The target is a four helix bundle protein from Clostridia.

Target sequence: MCQSKKEFVLSKQLLRSGTSIGANIREAQEAQSKKDFLSKMGIALKEASETCYWLELLMVTDYLTSDEGKSLYSDSVELRKMLSSIVKSTKEKI

Starting minibinder sequence: SEIEGWIDIADFVAKNGTESHPKFFARFLARLFGASEERIVRALLYAKENGPSEEFREELRELLEQ

Co-folded model of the target and the binder:
């Protein structure tokens, strides 16, 4: 269970971001051109970055002061880095 | 659904990620869904080695719905 209402709200936002990220990744994997793949992956990366921005904003304003909040932010940054790394390597193969 | 989106991401990580990505992503999912990190990492590593399948997707769905 979440430690606070703030953490619960942030967890829901992060959870919801997966819908858009996932949909765009699925479409990218069906792409028949490098341009289409990068377009769809670009959208997925933008959504991941937006989630990082929300969590960062809450940390800077002291809204996220718990270890759980810092862990959620760190996790969101790692997710974005992982996706970006995979996109970069796939782009270079094409 | 939200779970299906994360399964789509997991499928992508298994297909295209490095060998280290399953551990990081399993921990992320475990924290987000309150699920077993160990069971998720095993599923991801298996899918990375053998290719993600509908069986992988169903297993992950069950793990995340707990």
């Amino acid at each position: 269970m979440c430690q606070s209402k703030k953490e619960f709200v942030l967890s829901k936002q992060l959870l919801r971001s997966g819908t858009s990220i996932g949909a765009n990744i699925r479409e990218a994997q069906e792409a028949q051109s490098k341009k289409d793949f990068l377009s769809k992956m670009g959208i997925a990366l933008k959504e991941a970055s937006e989630t990082c921005y929300w969590l960062e904003l809450l940390m800077v304003t002291d809204y996220l002061t718990s270890d759980e909040g810092k862990s959620l932010y760190s996790d969101s940054v790692e997710l974005r880095k992982m996706l970006s790394s995979i996109v970069k390597s796939t782009k270079e193969k094409i | 659904s939200e779970i299906e989106g994360w399964i789509d991401i997991a499928d992508f990580v298994a297909k295209n990620g490095t060998e280290s990505h399953p551990k990081f992503f399993a921990r992320f999912l475990a924290r987000l869904f309150g699920a077993s990190e160990e069971r998720i990492v095993r599923a991801l590593l298996y899918a990375k080695e053998n290719g993600p399948s509908e069986e992988f997707r169903e297993e992950l769905r069950e793990l995340l719905e707990q």

All structures here are computer models, and every effect on binding is predicted from them rather than measured.

## Mutant 1: position 8

Asparagine in place of Asp8, in the binder's first helix, is predicted to strengthen binding. The aspartate lies against target Gly22 and Arg26 and forms a salt bridge with the arginine. Asparagine keeps both neighbours but trades the salt bridge for a hydrogen bond to the Gly22 backbone. Glycine leaves the backbone accessible, and an amide can donate a hydrogen bond where a carboxylate cannot, which may explain the gain. This mutant becomes the working design.

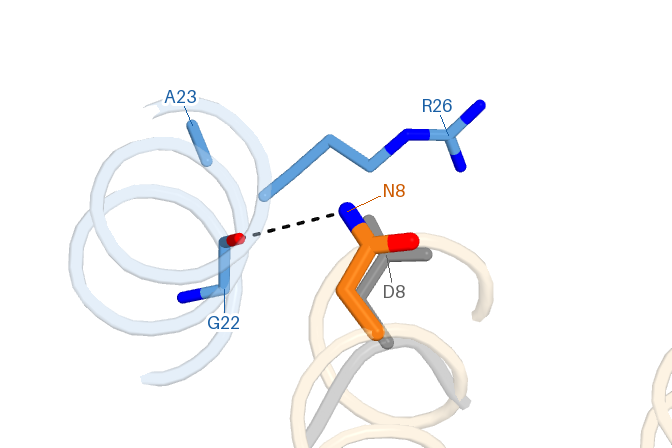
Asparagine (orange) in place of Asp8 (gray), with target Gly22, Ala23 and Arg26 (blue). Each close-up shows one of several predicted models, with close polar atoms joined by dashes; a bond that most other predictions lack is treated as absent in the text.

## Mutant 2: positions 12 and 31

With tyrosine in place of Phe12 and asparagine in place of Arg31, the design is a far poorer predicted binder. Phe12 sits among target Ile25, Gln29, Met41, Leu83 and Ile86, while Arg31, in the second helix, hydrogen bonds to target Ser71 and pairs with Asp75. The mutant cannot be placed reliably on the target. A hydroxyl in a mostly hydrophobic pocket, the loss of a charge pair, or both could be responsible.

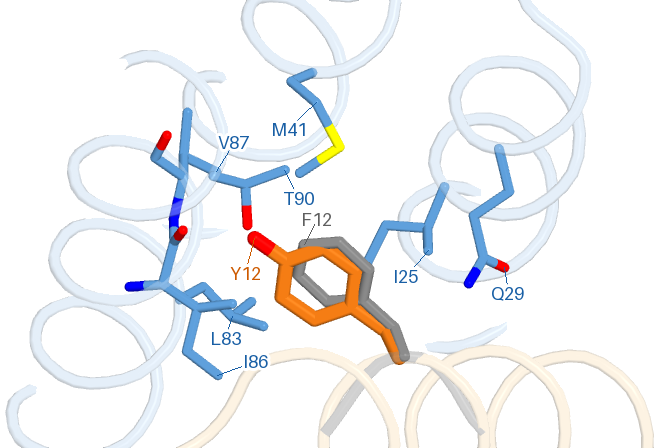
Tyrosine in place of Phe12, overlaid on the working design's pose, near target Ile25, Met41, Leu83 and Ile86.

## Mutant 3: position 21

Tyrosine in place of His21 makes the modelled interaction much weaker. The histidine, in the binder's second helix, rests against target Met82 and Ile86. No dependable binding geometry emerges for the tyrosine mutant, so its contacts are unknown, but the larger ring may not fit beside these residues.

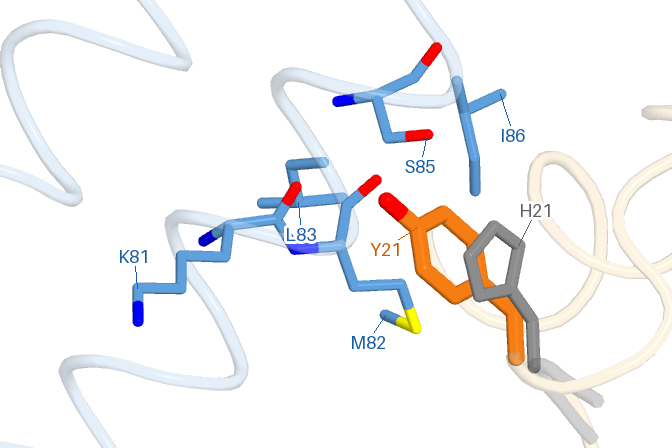
Tyrosine in place of His21, overlaid on the working design's pose, near target Met82, Ser85 and Ile86.

## Mutant 4: position 8

Glutamine in place of Asn8 is computed to be highly unfavorable. Asn8 hydrogen bonds to the backbone of target Gly22 and touches Arg26, whereas the mutant's placement is uncertain. Glutamine offers the same amide one methylene farther out, which suggests that reach matters here as well as chemistry. The working design keeps asparagine.

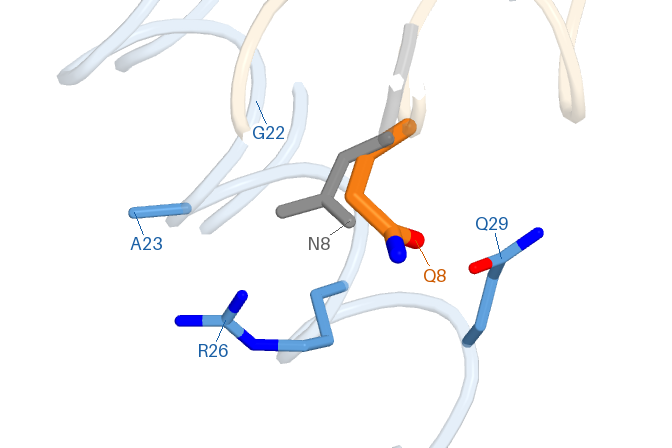
Glutamine in place of Asn8, with target Gly22, Ala23, Arg26 and Gln29.

## Mutant 5: positions 31 and 32

Tyrosine in place of Arg31 and tryptophan in place of Leu32 are together predicted to weaken binding greatly. In the working design, Arg31 engages target Ser71 and Asp75, and Leu32 meets target Leu14 and Leu15. The mutant yields no trustworthy complex. Tyrosine cannot replace the salt bridge, and tryptophan may crowd the target leucines, but the two effects cannot be separated.

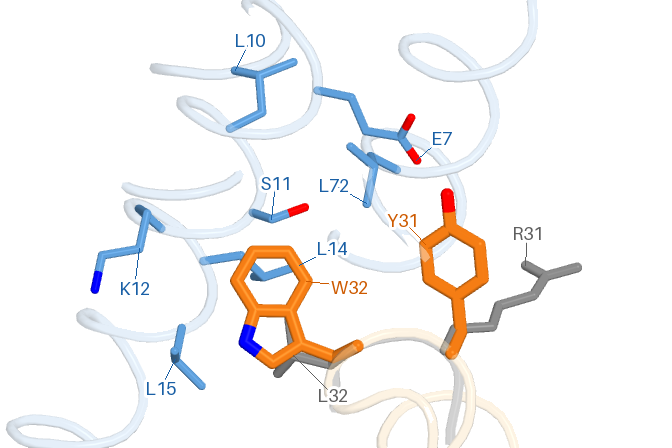
Tyrosine in place of Arg31 and tryptophan in place of Leu32, overlaid on the working design's pose, near target Ser11, Leu14, Leu15 and Leu72.

## Mutant 6: positions 2 and 32

Glutamine in place of Glu2 and isoleucine in place of Leu32 leave predicted binding about the same. Glu2 lies against target Leu15 and Arg16, with a salt bridge to the latter, while glutamine keeps only Leu15. Isoleucine also retains target Leu15 but loses Leu14. Unless the mutations offset each other, neither lost interaction seems essential. Neither mutation is carried forward.

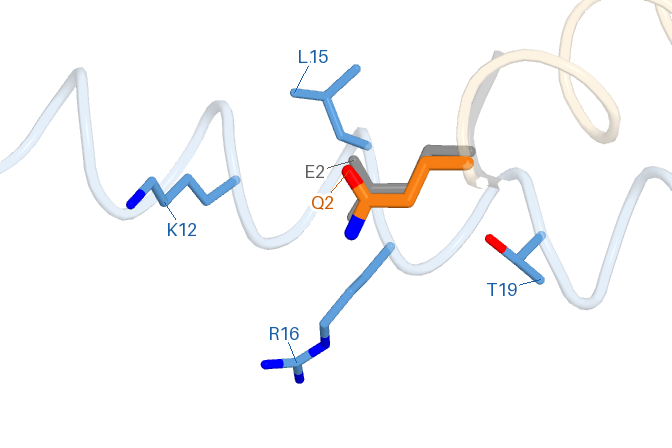
Glutamine in place of Glu2, with target Lys12, Leu15, Arg16 and Thr19.

## Mutant 7: positions 12 and 24

Lysine in place of Phe12, combined with tyrosine in place of Phe24, gives a much poorer predicted binder. Phe12 fills the pocket around target Ile25, Met41 and Leu83, and Phe24 covers target Glu78, Leu79 and Met82. Neither new side chain can be located with confidence. Burying a charged lysine among hydrophobic residues is a likely cost, though the tyrosine may contribute.

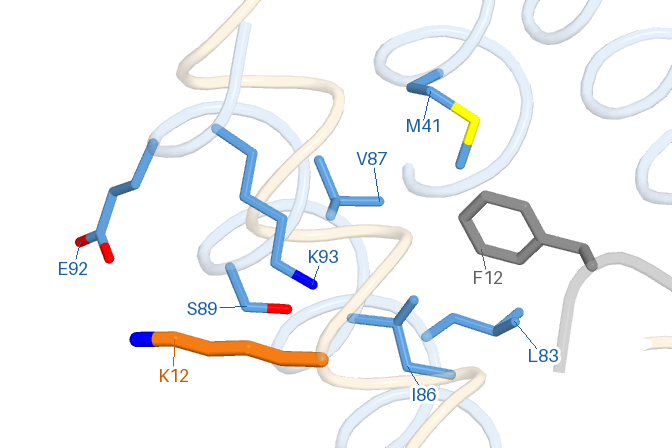
Lysine in place of Phe12, overlaid on the working design's pose, near target Met41, Leu83 and Ile86.

## Mutant 8: positions 24 and 33

With methionine in place of both Phe24 and Phe33, the modelled interaction gets much weaker. Met24 loses the ring's contact with target Leu79 and only grazes Glu78 and Met82. Met33 still meets target Leu15, as Phe33 does. The contacts point toward position 24, where a flexible chain may cover the surface less well than a flat ring, but neither mutation is tested alone.

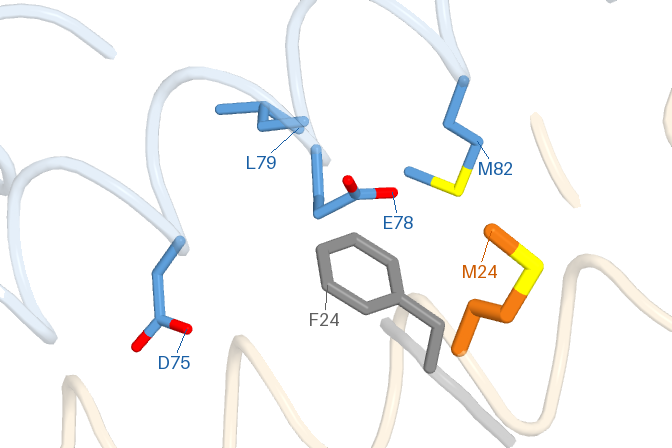
Methionine in place of Phe24, with target Asp75, Glu78, Leu79 and Met82.

## Mutant 9: positions 16 and 28

The pairing of methionine in place of Asn16 with arginine in place of Phe28 is computed to be strongly unfavorable. Asn16 only brushes target Gln29, Ile86, Ser89 and Thr90, whereas Phe28 sits against target Leu14, Asp75 and Leu79. How the mutant would dock is unresolved. Arginine could in principle pair with Asp75, but putting its charge between the leucines may cost more than it returns. The methionine's share is unknown.

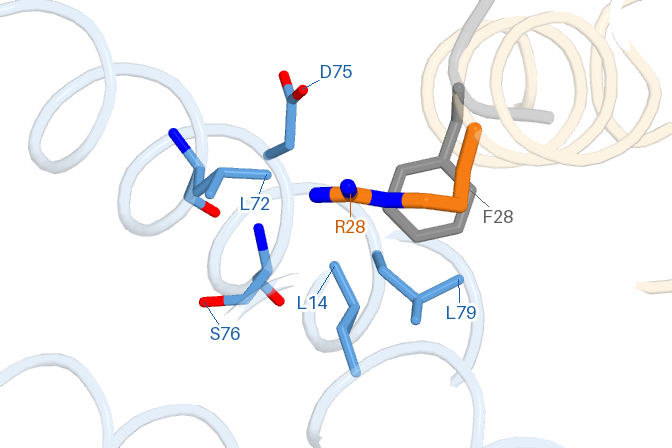
Arginine in place of Phe28, overlaid on the working design's pose, near target Leu14, Asp75 and Leu79.

## Mutant 10: position 2

Lysine in place of Glu2 is predicted to weaken binding sharply. The contacts with target Leu15 and Arg16 disappear, salt bridge included, leaving a glancing touch on Thr19. Mutant 6 loses the same salt bridge with little effect, so the likelier cause is repulsion between lysine and Arg16, together with the loss of the Leu15 contact.

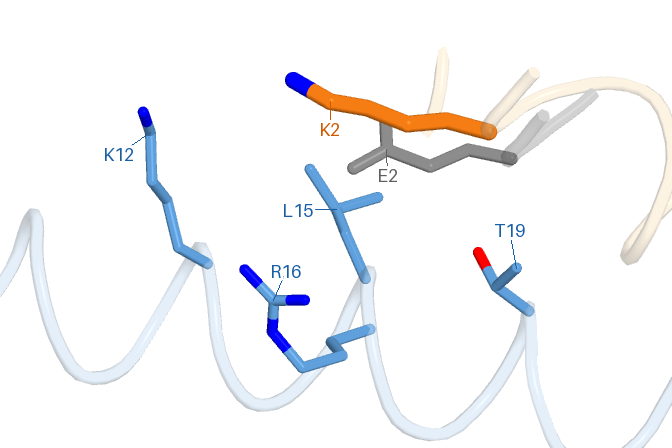
Lysine in place of Glu2, with target Lys12, Leu15, Arg16 and Thr19.

## Mutant 11: positions 11 and 21

Glutamate in place of Asp11 and glutamine in place of His21 are computed to be roughly neutral. The light contact of Asp11 with target Gln29 does not persist with glutamate. Glutamine lies against target Met82 and Ile86 just as histidine does. Alongside mutant 3, this suggests that position 21 depends more on modest size than on having a ring. The working design is unchanged.

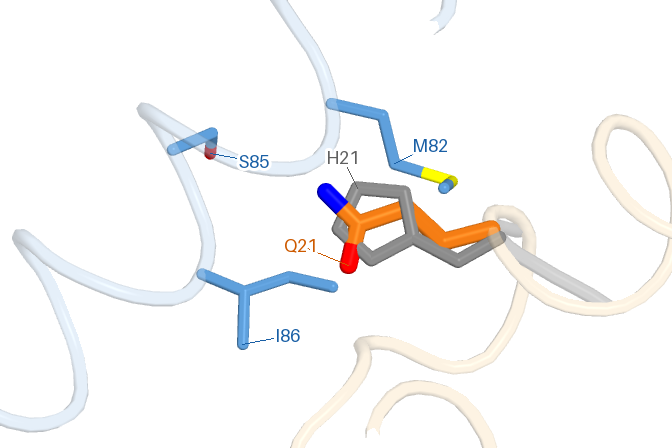
Glutamine in place of His21, with target Met82, Ser85 and Ile86.

## Mutant 12: positions 5 and 15

A mutant with tyrosine in place of Gly5 and serine in place of Lys15 is a far poorer predicted binder. Gly5 skims target Gly18, Thr19 and Gly22, and Lys15 just reaches target Gln29. The new contacts are too uncertain to read. Glycine may let the first helix approach the target closely, leaving no room for a ring, although an effect of the serine cannot be excluded.

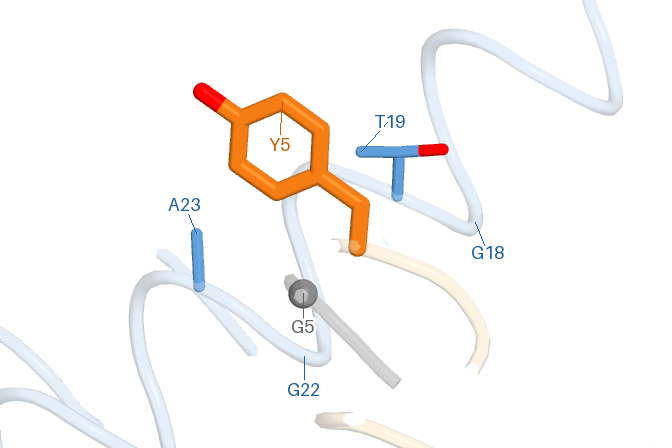
Tyrosine in place of Gly5, with target Gly18, Thr19, Gly22 and Ala23.

## Mutant 13: positions 12 and 25

Leucine in place of Phe12 and glutamine in place of Phe25 greatly weaken the modelled interaction. Phe12 reaches across target Ile25, Met41, Leu83 and Ile86, and Phe25 rests on target Leu79 and Met82. The mutant has no well-defined position on the target. Leucine is hydrophobic but may underfill the pocket, while glutamine brings a polar group to a nonpolar patch. Either could account for the loss.

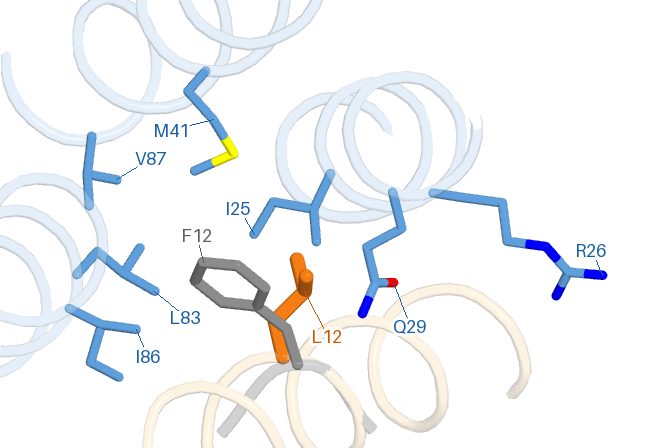
Leucine in place of Phe12, overlaid on the working design's pose, near target Ile25, Gln29, Met41 and Leu83.

## Mutant 14: positions 25 and 28

Asparagine in place of both Phe25 and Phe28 is computed to be very unfavorable. These rings, a turn apart on the second helix, share target Leu79, with Phe25 extending to Met82 and Phe28 to Leu14 and Asp75. No reliable arrangement is found for the mutant. Short polar side chains probably cannot cover this largely hydrophobic strip, and they may also destabilize the binder's helix.

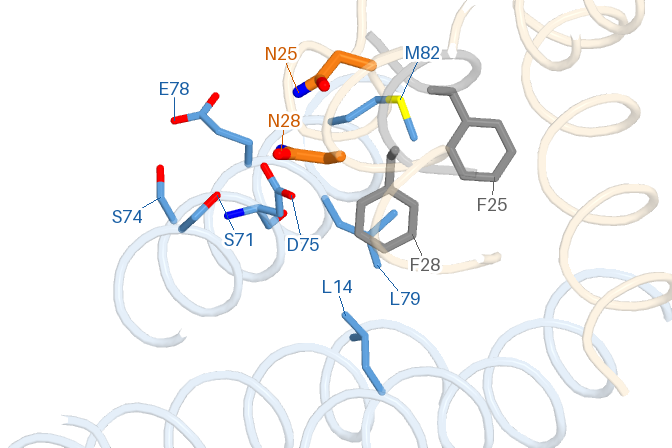
Asparagine in place of Phe25 and Phe28, overlaid on the working design's pose, near target Leu14, Asp75, Leu79 and Met82.

## Mutant 15: positions 2 and 18

With alanine in place of Glu2 and serine in place of Thr18, the design is a better predicted binder. Alanine gives up the salt bridge to target Arg16 but stays against Leu15, and its backbone gains a hydrogen bond to target Thr19. Binder position 18 lies in a loop and makes no lasting target contact before or after. A small side chain at position 2 may help the helix settle against the target, though the serine could contribute indirectly. Both mutations join Asn8 in the working design.

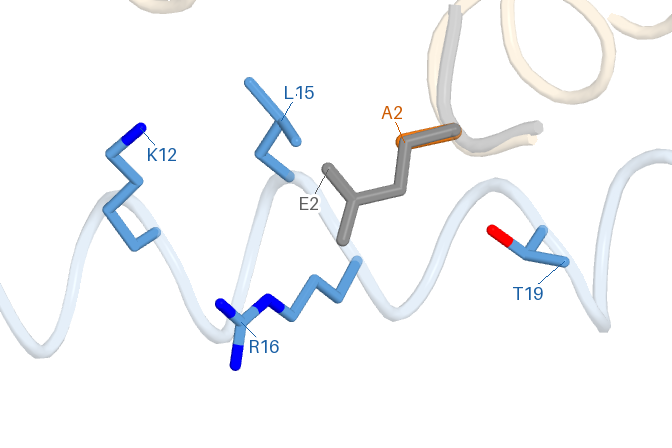
Alanine in place of Glu2, with target Lys12, Leu15, Arg16 and Thr19.

## Mutant 16: positions 12 and 33

Tyrosine in place of both Phe12 and Phe33 is predicted to weaken binding severely. The pocket around Phe12 now also includes target Phe37, and Phe33 leans on target Leu15. The mutant's binding mode is uncertain. Each mutation adds a hydroxyl to a hydrophobic contact. Tyr12 also appears in mutant 2, which casts suspicion on it, but it is never tested alone.

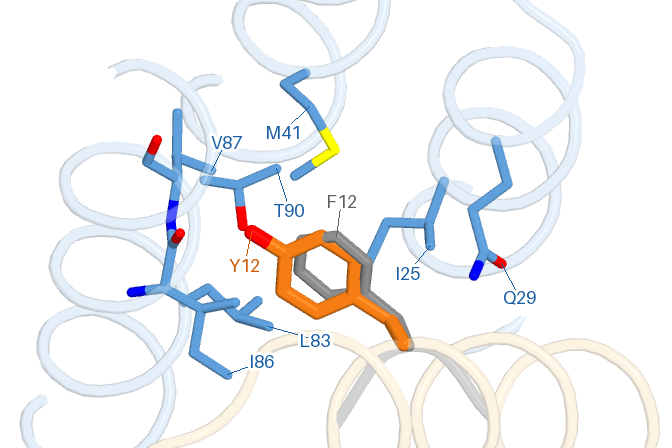
Tyrosine in place of Phe12, overlaid on the working design's pose, near target Ile25, Gln29, Met41 and Ile86.

## Mutant 17: positions 2 and 32

Leucine in place of Ala2 and tryptophan in place of Leu32 make the modelled interaction far weaker. Ala2 touches target Leu15 and hydrogen bonds through its backbone to Thr19, while Leu32 meets target Leu14 and Leu15. The model cannot position the mutant convincingly. Both mutations add bulk around Leu15, so crowding is plausible and would agree with mutant 5, which also carries Trp32. Neither is kept.

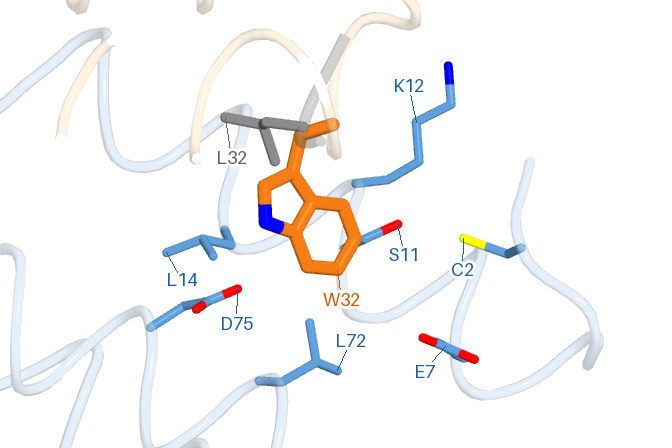
Tryptophan in place of Leu32, overlaid on the working design's pose, near target Ser11, Leu14, Leu72 and Asp75.

## The final design

The best design overall is mutant 15, a far better predicted binder than the start, and its interface is modelled with confidence. It carries alanine in place of Glu2, asparagine in place of Asp8 and serine in place of Thr18.

Final sequence: SAIEGWINIADFVAKNGSESHPKFFARFLARLFGASEERIVRALLYAKENGPSEEFREELRELLEQ

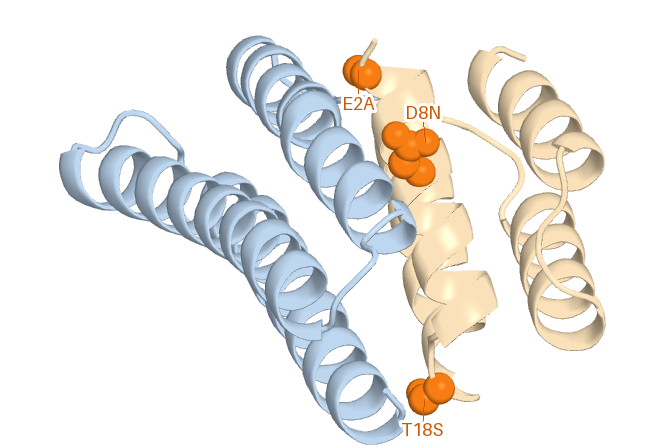
The whole final complex, with the target pale blue, the binder pale orange and the side chains that differ from the start as orange spheres.

## What the predictions favor

The predictions favor a broad hydrophobic face built from the binder's first two helices. On the first, Phe12 fills the pocket lined by target Ile25, Phe37, Met41, Leu83 and Ile86. Binder Trp6, Ile9 and Val13 extend this face, although none is mutated here. On the second, Phe24, Phe25 and Phe28 surround target Leu79, and binder Leu32 and Phe33 cover target Leu15.

Around that face, compact side chains are favored: alanine at position 2, asparagine at 8, histidine or glutamine at 21, and probably glycine at 5. Both predicted gains exchange a salt bridge for a hydrogen bond involving backbone. Binder Arg31 retains its salt bridge to target Asp75, and binder Asp11 hydrogen bonds to target Gln29.

The clearest things to avoid are lysine at position 2, glutamine at 8 and tyrosine at 21, each tested alone. The paired mutations also argue, with less certainty about any one position, against polar, charged or smaller replacements for the interface phenylalanines, and against bulky rings at positions 5 and 32.